The surface this binder covers is built from helices, strands and loops, with exposed aromatic rings set among acidic side chains and lysines. It belongs to a nucleotidyltransferase domain-containing protein from Mucilaginibacter, and the binder is a helical miniprotein of 80 residues. Every structure and outcome here is computed, and none is measured.

Target sequence: MLTFNNRGLLIPENIIPSTLEEFEIEFAINEDKRSQLFEQYKLYCHSLKAVCDNKPITQWIDGSYVTKSKNPSDIDLVFFLDHETVKTKEKELKQFIYPQSMALYGIDAYIIVIYPHNNKYAYHTDADKAYWIDHFGNTKPNRSRKKIPKGFLEIII

Starting binder: MSAVEFLDENADKLPEDLREKVKEFVEWVKEYGSKDPEKYGREMKRLMRLKFPDLEEKYKEKGQEEKLIILESIKGQYLR

Here is the predicted structure of the unmutated complex.
């Protein structure tokens, strides 16, 4: 069960494990725009899984879609792929990241590339995770330059 | 490839002053990138604004469409 504060933001202010079923029930069935975006999201996930040989894919999901806001225009997410999959599937993956993912699906998406701990680039993964945790774990700065901490979803598809 | 990997692999194609800034940033990320995500994002944004048009022009001259597409995605990640 998902919980929101008085501003309509997810709580606790952390990464919130969830499921595709809970995501749909909590966000997709309460207005037409949200339902249309969710249908596109399902198509996106199905196609992405097919390109990645149906391996499990972890997503972090943020933006106005995972708030109480009315009529969000898109779904914001990042997803994790190992570095070899990113290398071998690079051309096919372009449809699943900005700008093509937005044009095709209404999904503002980027990849966090997973390098193994013994890889010379393992620190890239750590830096990117920290960046997105900070970015998704806060609202955009308001006029007083304050960022409000919030939760965001983690879903494995 | 990650955005940092892209910068690191293409640094030698940049003017010397920007090349040194990119290499300094890549070394900084090794120790501090996960510890200061706000600075990581801010410096990546600065690099994408200042001198990646030069790299973009070089890729256009050589017809390297794949690298142009990667650069567009990285710019979208940090400049929007």
């Amino acid at each position: 069960m998902l919980t929101f504060n008085n501003r309509g933001l997810l709580i606790p202010e952390n990464i919130i494990p969830s499921t595709l079923e809970e995501f749909e029930i909590e966000f997709a069935i309460n207005e037409d725009k949200r339902s249309q975006l969710f249908e596109q999201y399902k198509l996106y996930c199905h196609s992405l899984k097919a390109v990645c040989d149906n391996k499990p894919i972890t997503q972090w999901i943020d933006g106005s879609y995972v708030t109480k806001s009315k009529n969000p225009s898109d779904i914001d997410l990042v997803f994790f792929l190992d570095h070899e999959t990113v290398k071998t599937k690079e051309k096919e993956l372009k449809q699943f990241i900005y700008p093509q993912s937005m044009a095709l699906y209404g999904i503002d998406a980027y990849i966090i590339v997973i390098y193994p701990h013994n890889n010379k680039y393992a620190y890239h993964t750590d830096a990117d995770k920290a960046y997105w945790i900070d970015h998704f774990g806060n609202t955009k700065p308001n006029r007083s330059r304050k960022k409000i901490p919030k939760g965001f979803l983690e879903i494995i598809i | 490839m990650s955005a940092v990997e892209f910068l690191d692999e293409n640094a030698d194609k940049l003017p010397e002053d920007l090349r040194e800034k990119v290499k300094e940033f890549v070394e900084w990320v090794k120790e501090y990138g996960s510890k200061d995500p706000e600075k990581y994002g801010r410096e990546m944004k600065r690099l994408m604004r200042l001198k990646f048009p030069d790299l973009e022009e070089k890729y256009k001259e050589k017809g390297q469409e794949e690298k142009l597409i990667i650069l567009e995605s990285i710019k979208g990640q940090y400049l929007r």

In what follows, residues numbered up to 80 are the binder's, and higher numbers are the target's. The binder's first helix lies by Y115 and H124, its second by Y123 and D126, and its third by A127, A130 and Y131. The fourth runs from K91 and K94 to Y110 and W132. Each design is compared with the reference, the best design so far, which initially is the starting binder.

We begin with E5->Q + S34->D + Q77->R, which comes out behind in the prediction. Q5 keeps the hydrogen bond to Y115 and adds packing on H124. R77 retains the contacts with Y110 and W132, reaches Y131 and forms a salt bridge with D128. D34, however, puts a negative charge beside D126. Repulsion is a possible cost, but the combined swaps leave the cause open.

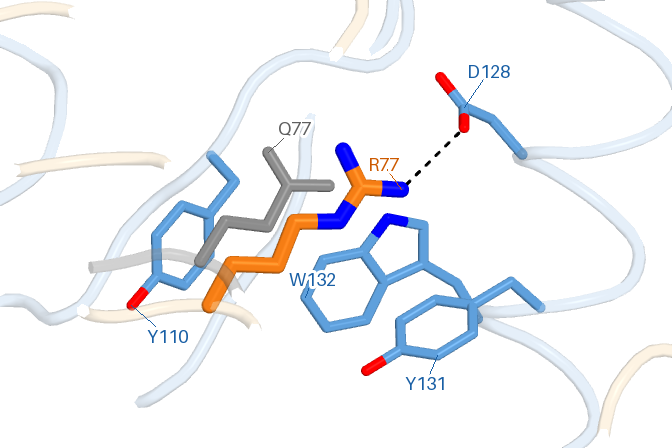
Q77->R near Y110, D128, Y131 and W132, with the old side chain gray, the new one orange and target residues blue. In every panel, a dashed line is a polar contact in that particular model; the text counts only contacts that most of the models share.

E5->Q + E65->S + Q77->R also comes out behind. Q5 behaves as before, and R77 again pairs with D128, this time without packing on Y131. Position 65, in the fourth helix, has no lasting target contact as either residue. A new salt bridge evidently does not guarantee a better design.

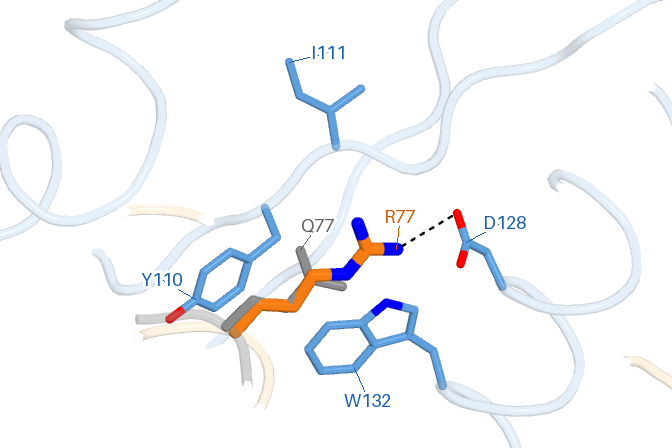
Q77->R with target residues Y110, I111, D128 and W132.

With E5->Q + Q77->R + Y78->F, the prediction puts the design ahead. Q5 and R77 make the contacts seen in the first design, while F78 packs on Y131 as the tyrosine did. Removing the hydroxyl may suit a ring lying against another ring, although this swap is never tested alone. All three swaps enter the reference.

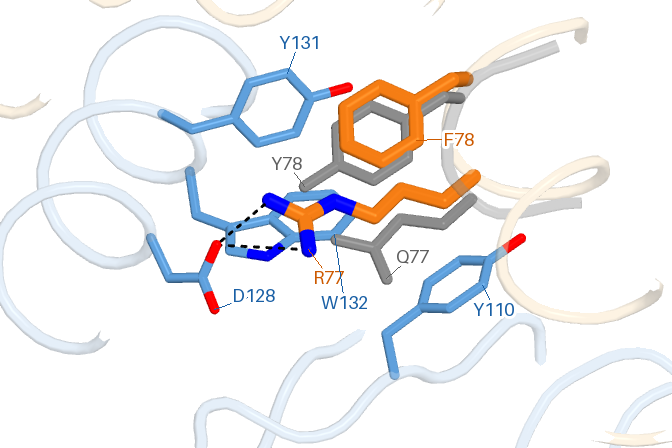
Q77->R and Y78->F beside Y110, D128, Y131 and W132.

E72->M, on its own, falls behind. The glutamate in the fourth helix packs on P99, whereas methionine finds no stable partner. The lost packing probably matters: a more hydrophobic side chain offers little unless it settles against the target.

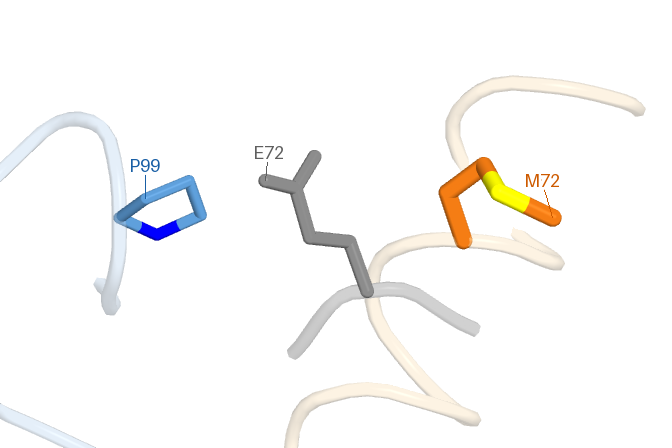
E72->M beside target residue P99.

S34->D + P53->V + Y59->L comes out far behind, and the binder cannot be placed with confidence. In the reference, S34 packs on D126, while P53 and Y59 in the third helix have no steady hold on the target. Replacing a proline could alter the binder's own shape, but the contacts do not settle the cause.

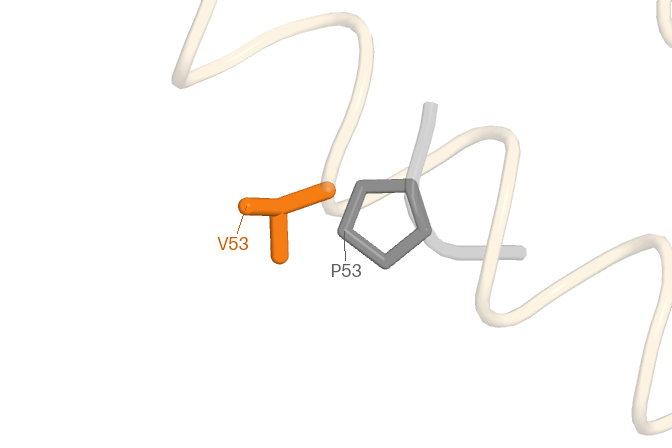
P53->V laid onto the reference pose, with no target residue near enough to draw.

For V4->Y + Q5->F + R77->I, the result is far behind, with no reliable binding arrangement. V4 and Q5 had packed on H124, and both become bulky rings. Phenylalanine cannot supply the side-chain hydrogen bond to Y115, nor isoleucine the salt bridge to D128, so either loss may contribute.

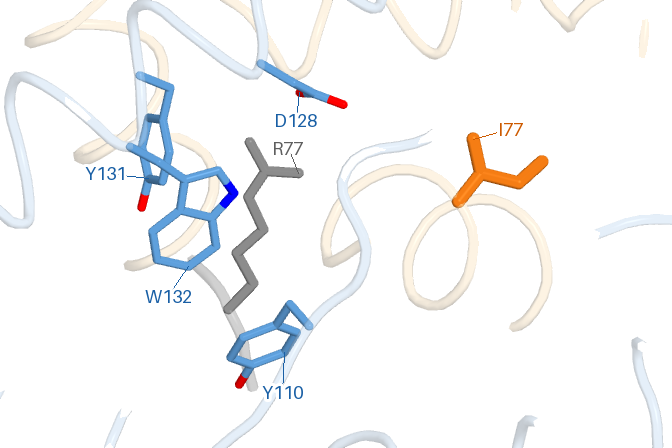
R77->I laid onto the reference pose, near Y110, D128, Y131 and W132.

V4->E + I69->L + F78->A likewise lands far behind, its placement uncertain. These swaps alter the packing on H124, K94 and Y131, respectively. Glutamate brings charge to a nonpolar position, leucine shifts the branch point, and alanine removes the ring. Their individual costs cannot be separated.

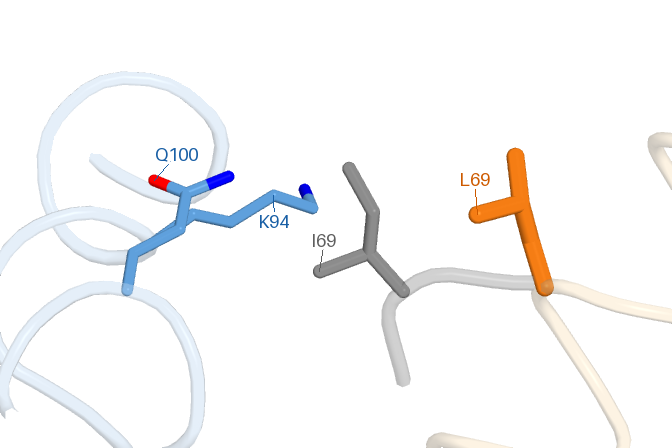
I69->L laid onto the reference pose, near K94 and Q100.

The prediction places Q5->I + S34->M + P37->W far behind and gives no dependable pose. Isoleucine lacks the polar group that bonded to Y115. Methionine and tryptophan add bulk where S34 met D126 and P37 met A130 and D134, which may crowd a close approach.

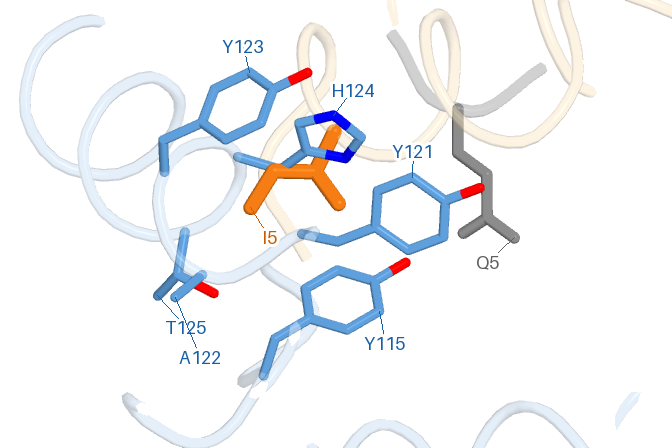
Q5->I laid onto the reference pose, near Y115 and the stretch from Y121 to T125.

P37->Q + E38->R + R77->W ends up far behind, without a convincing position on the target. Glutamine replaces the compact proline at the start of the third helix. Arginine at 38 might suit nearby D134, but it gives up the salt bridge with K147, just as tryptophan gives up the one with D128.

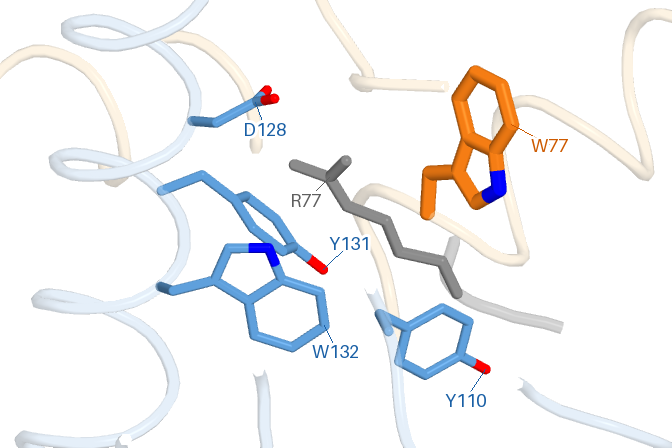
R77->W with target residues Y110, D128, Y131 and W132.

Next, Q5->E + G41->R + F78->Y comes out far behind. E5 still bonds to Y115 but leaves H124. R41 packs on Y131, which glycine only grazed, and Y78 trades its packing on Y131 for hydrogen bonds to H124 and D128. R77 also loses Y131. The new arginine may be displacing its neighbors from that ring, and the added hydrogen bonds apparently do not compensate.

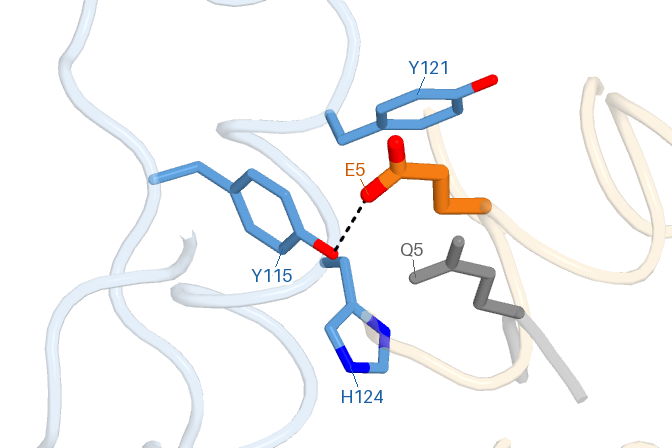
Q5->E with target residues Y115, Y121 and H124.

S2->F + P37->S + E72->L finishes far behind, and no trustworthy complex emerges. Phenylalanine removes the hydroxyl near H124, serine replaces the ring packed on A130 and D134, and leucine changes the contact with P99. Every design that replaces P37 has fared badly, though always with other swaps present.

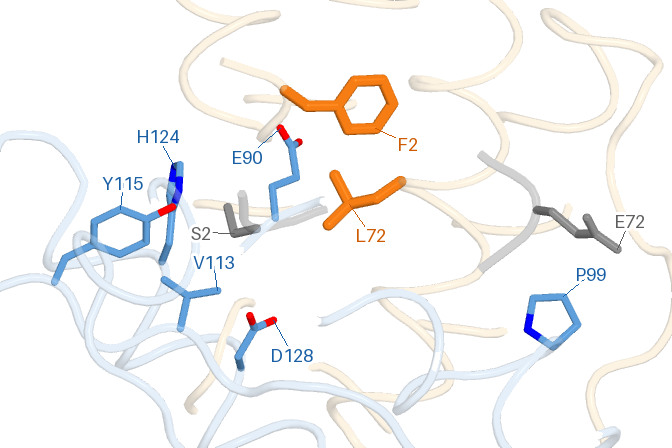
S2->F and E72->L laid onto the reference pose, with target residues including P99, Y115 and H124.

S34->D + K51->L + F52->Y comes out ahead in the prediction. D34 packs on D126 despite their like charges, so aspartate is tolerated here and cannot simply be blamed for earlier losses. Positions 51 and 52 in the third helix remain without regular target contacts. Elsewhere, E66 no longer sits close to the similarly charged E90. That relief or a change within the binder might explain the gain, and all three swaps are carried forward.

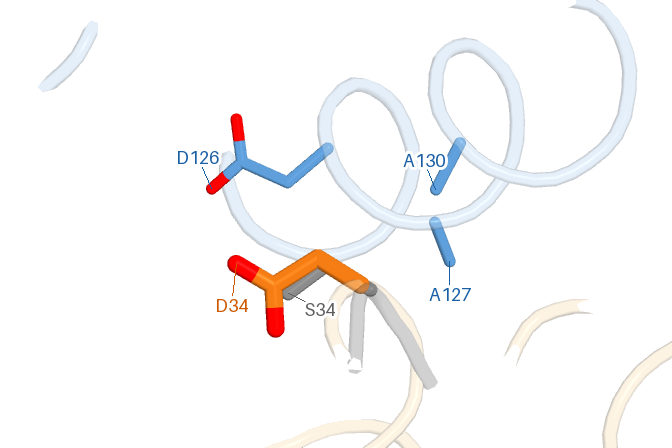
S34->D beside D126, A127 and A130.

E43->Q comes out level with the reference. Neither side chain engages the target steadily from this spot in the third helix, so removing the charge seems to matter little. The reference keeps E43.

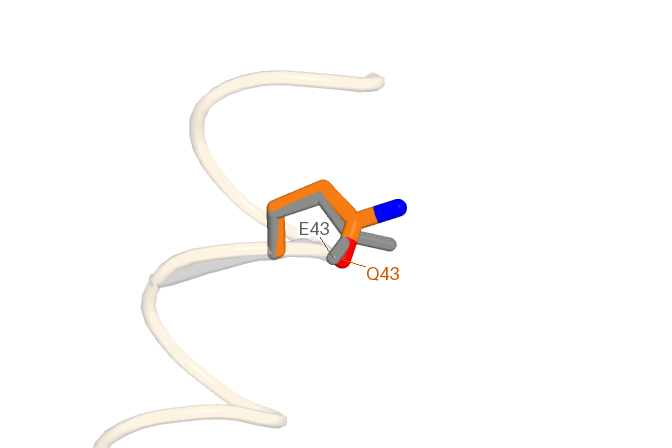
E43->Q, with no target residue close enough to show.

The prediction for S2->Y + D17->E + Y32->H is also about even. Position 2 gives up its hydrogen bond and packing with H124 to lie on I97, and M1 picks up V86. The second-helix positions 17 and 32 have no persistent target contact before or after. The new packing may offset what is lost, and the swaps are not kept.

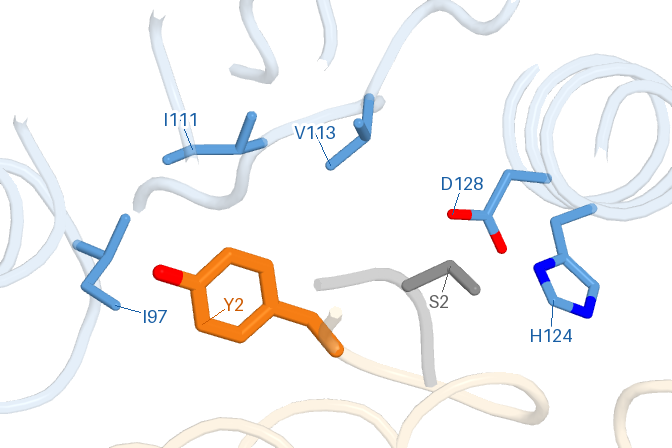
S2->Y with target residues including I97, V113 and H124.

R77->E alone comes out behind. The backbone hydrogen bond to Y110 survives, as does packing on Y110 and W132, but the salt bridge with D128 and the packing on Y131 disappear. E66 also loses a salt bridge with K94. This single swap supports the inference that a long, positive side chain suits the site better than an acid facing another acid.

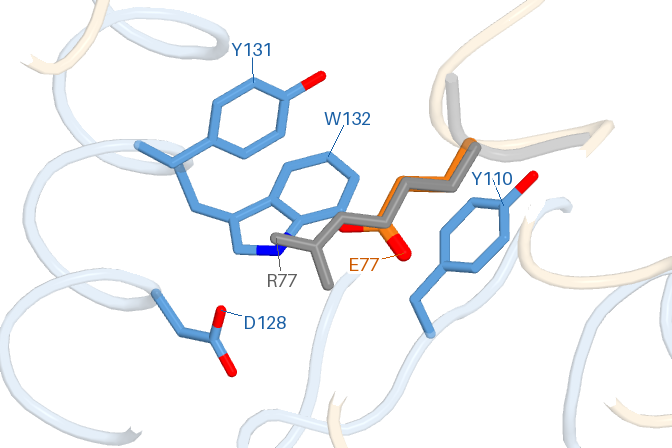
R77->E among Y110, D128, Y131 and W132.

S2->Y + V29->Q + E66->D trails the reference. Y2 leaves H124, this time packing on V86 and bonding to E90, while M1 gains V86 and I111. Q29 keeps Y123 and adds A127. D66, however, loses both the packing on K91 and the salt bridge with K94. Aspartate is one carbon shorter than glutamate and may lack the reach, though the other swaps could share the cost.

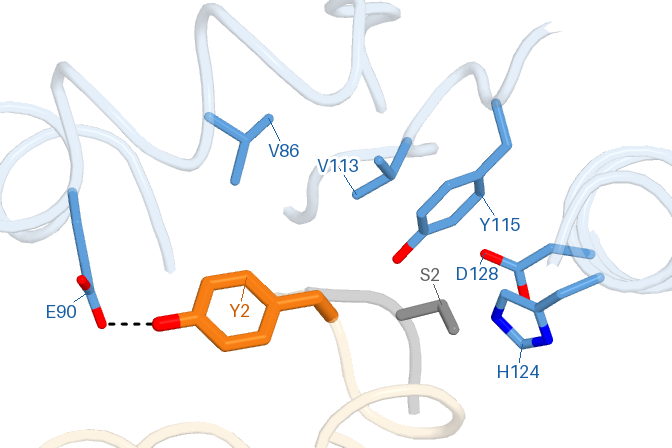
S2->Y with target residues including V86, E90 and H124.

Y59->L by itself moves ahead in the prediction and joins the reference. Neither residue makes sustained contact with the target, so the interface does not explain the gain, and better packing within the binder is only a possibility. The same swap was part of a design that fell far behind, which shows how a combination can hide a useful change.

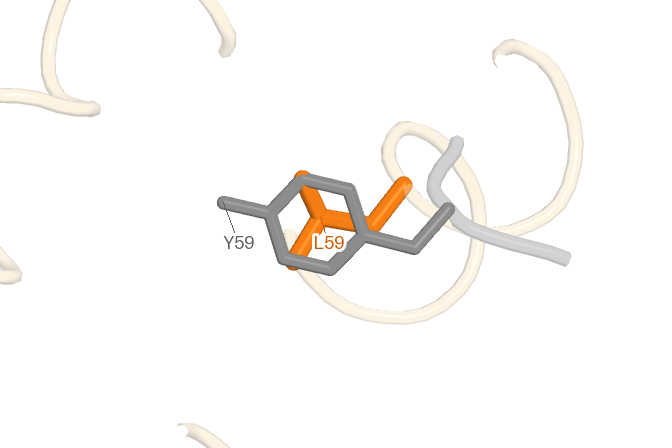
Y59->L, with no target residue within drawing distance.

This design is the best overall, far ahead of the start in the prediction and with a confidently modelled interface. It carries E5->Q + S34->D + K51->L + F52->Y + Y59->L + Q77->R + Y78->F.

Final binder: MSAVQFLDENADKLPEDLREKVKEFVEWVKEYGDKDPEKYGREMKRLMRLLYPDLEEKLKEKGQEEKLIILESIKGRFLR

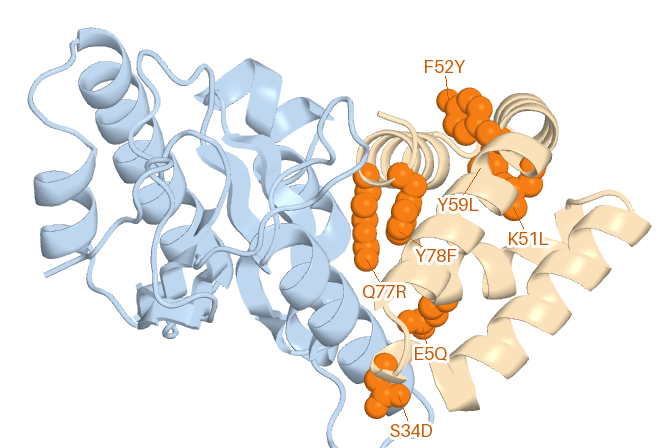
The whole final complex, with the target pale blue, the binder pale orange and side chains that differ from the start shown as orange spheres.

The predictions favor a binder that combines packing on this target's aromatic rings with well-placed charges. In the fourth helix, that means arginine at 77 to reach D128 and lie along Y110, Y131 and W132, with phenylalanine at 78 against Y131. Glutamate is preferred at 72 beside P99, and probably at 66 beside K91 and K94, with I69 also packing on K94. The hydrogen bonds of Y40 to D128, S73 to Y98 and G76 to Y110, and the salt bridge of R80 with D108, are retained but untested.

Elsewhere, the favored designs keep valine at 4 against H124, glutamine at 5 bonding to Y115, a small residue at 34, proline at 37 and glutamate at 38 paired with K147. Away from the interface, leucine is preferred to tyrosine at 59. The clearest things to avoid are an acid at 77 and methionine at 72. Combined swaps also caution against hydrophobic replacements at 5 or 77, bulk at 37 or 41, a shorter acid at 66 and loss of the ring at 78.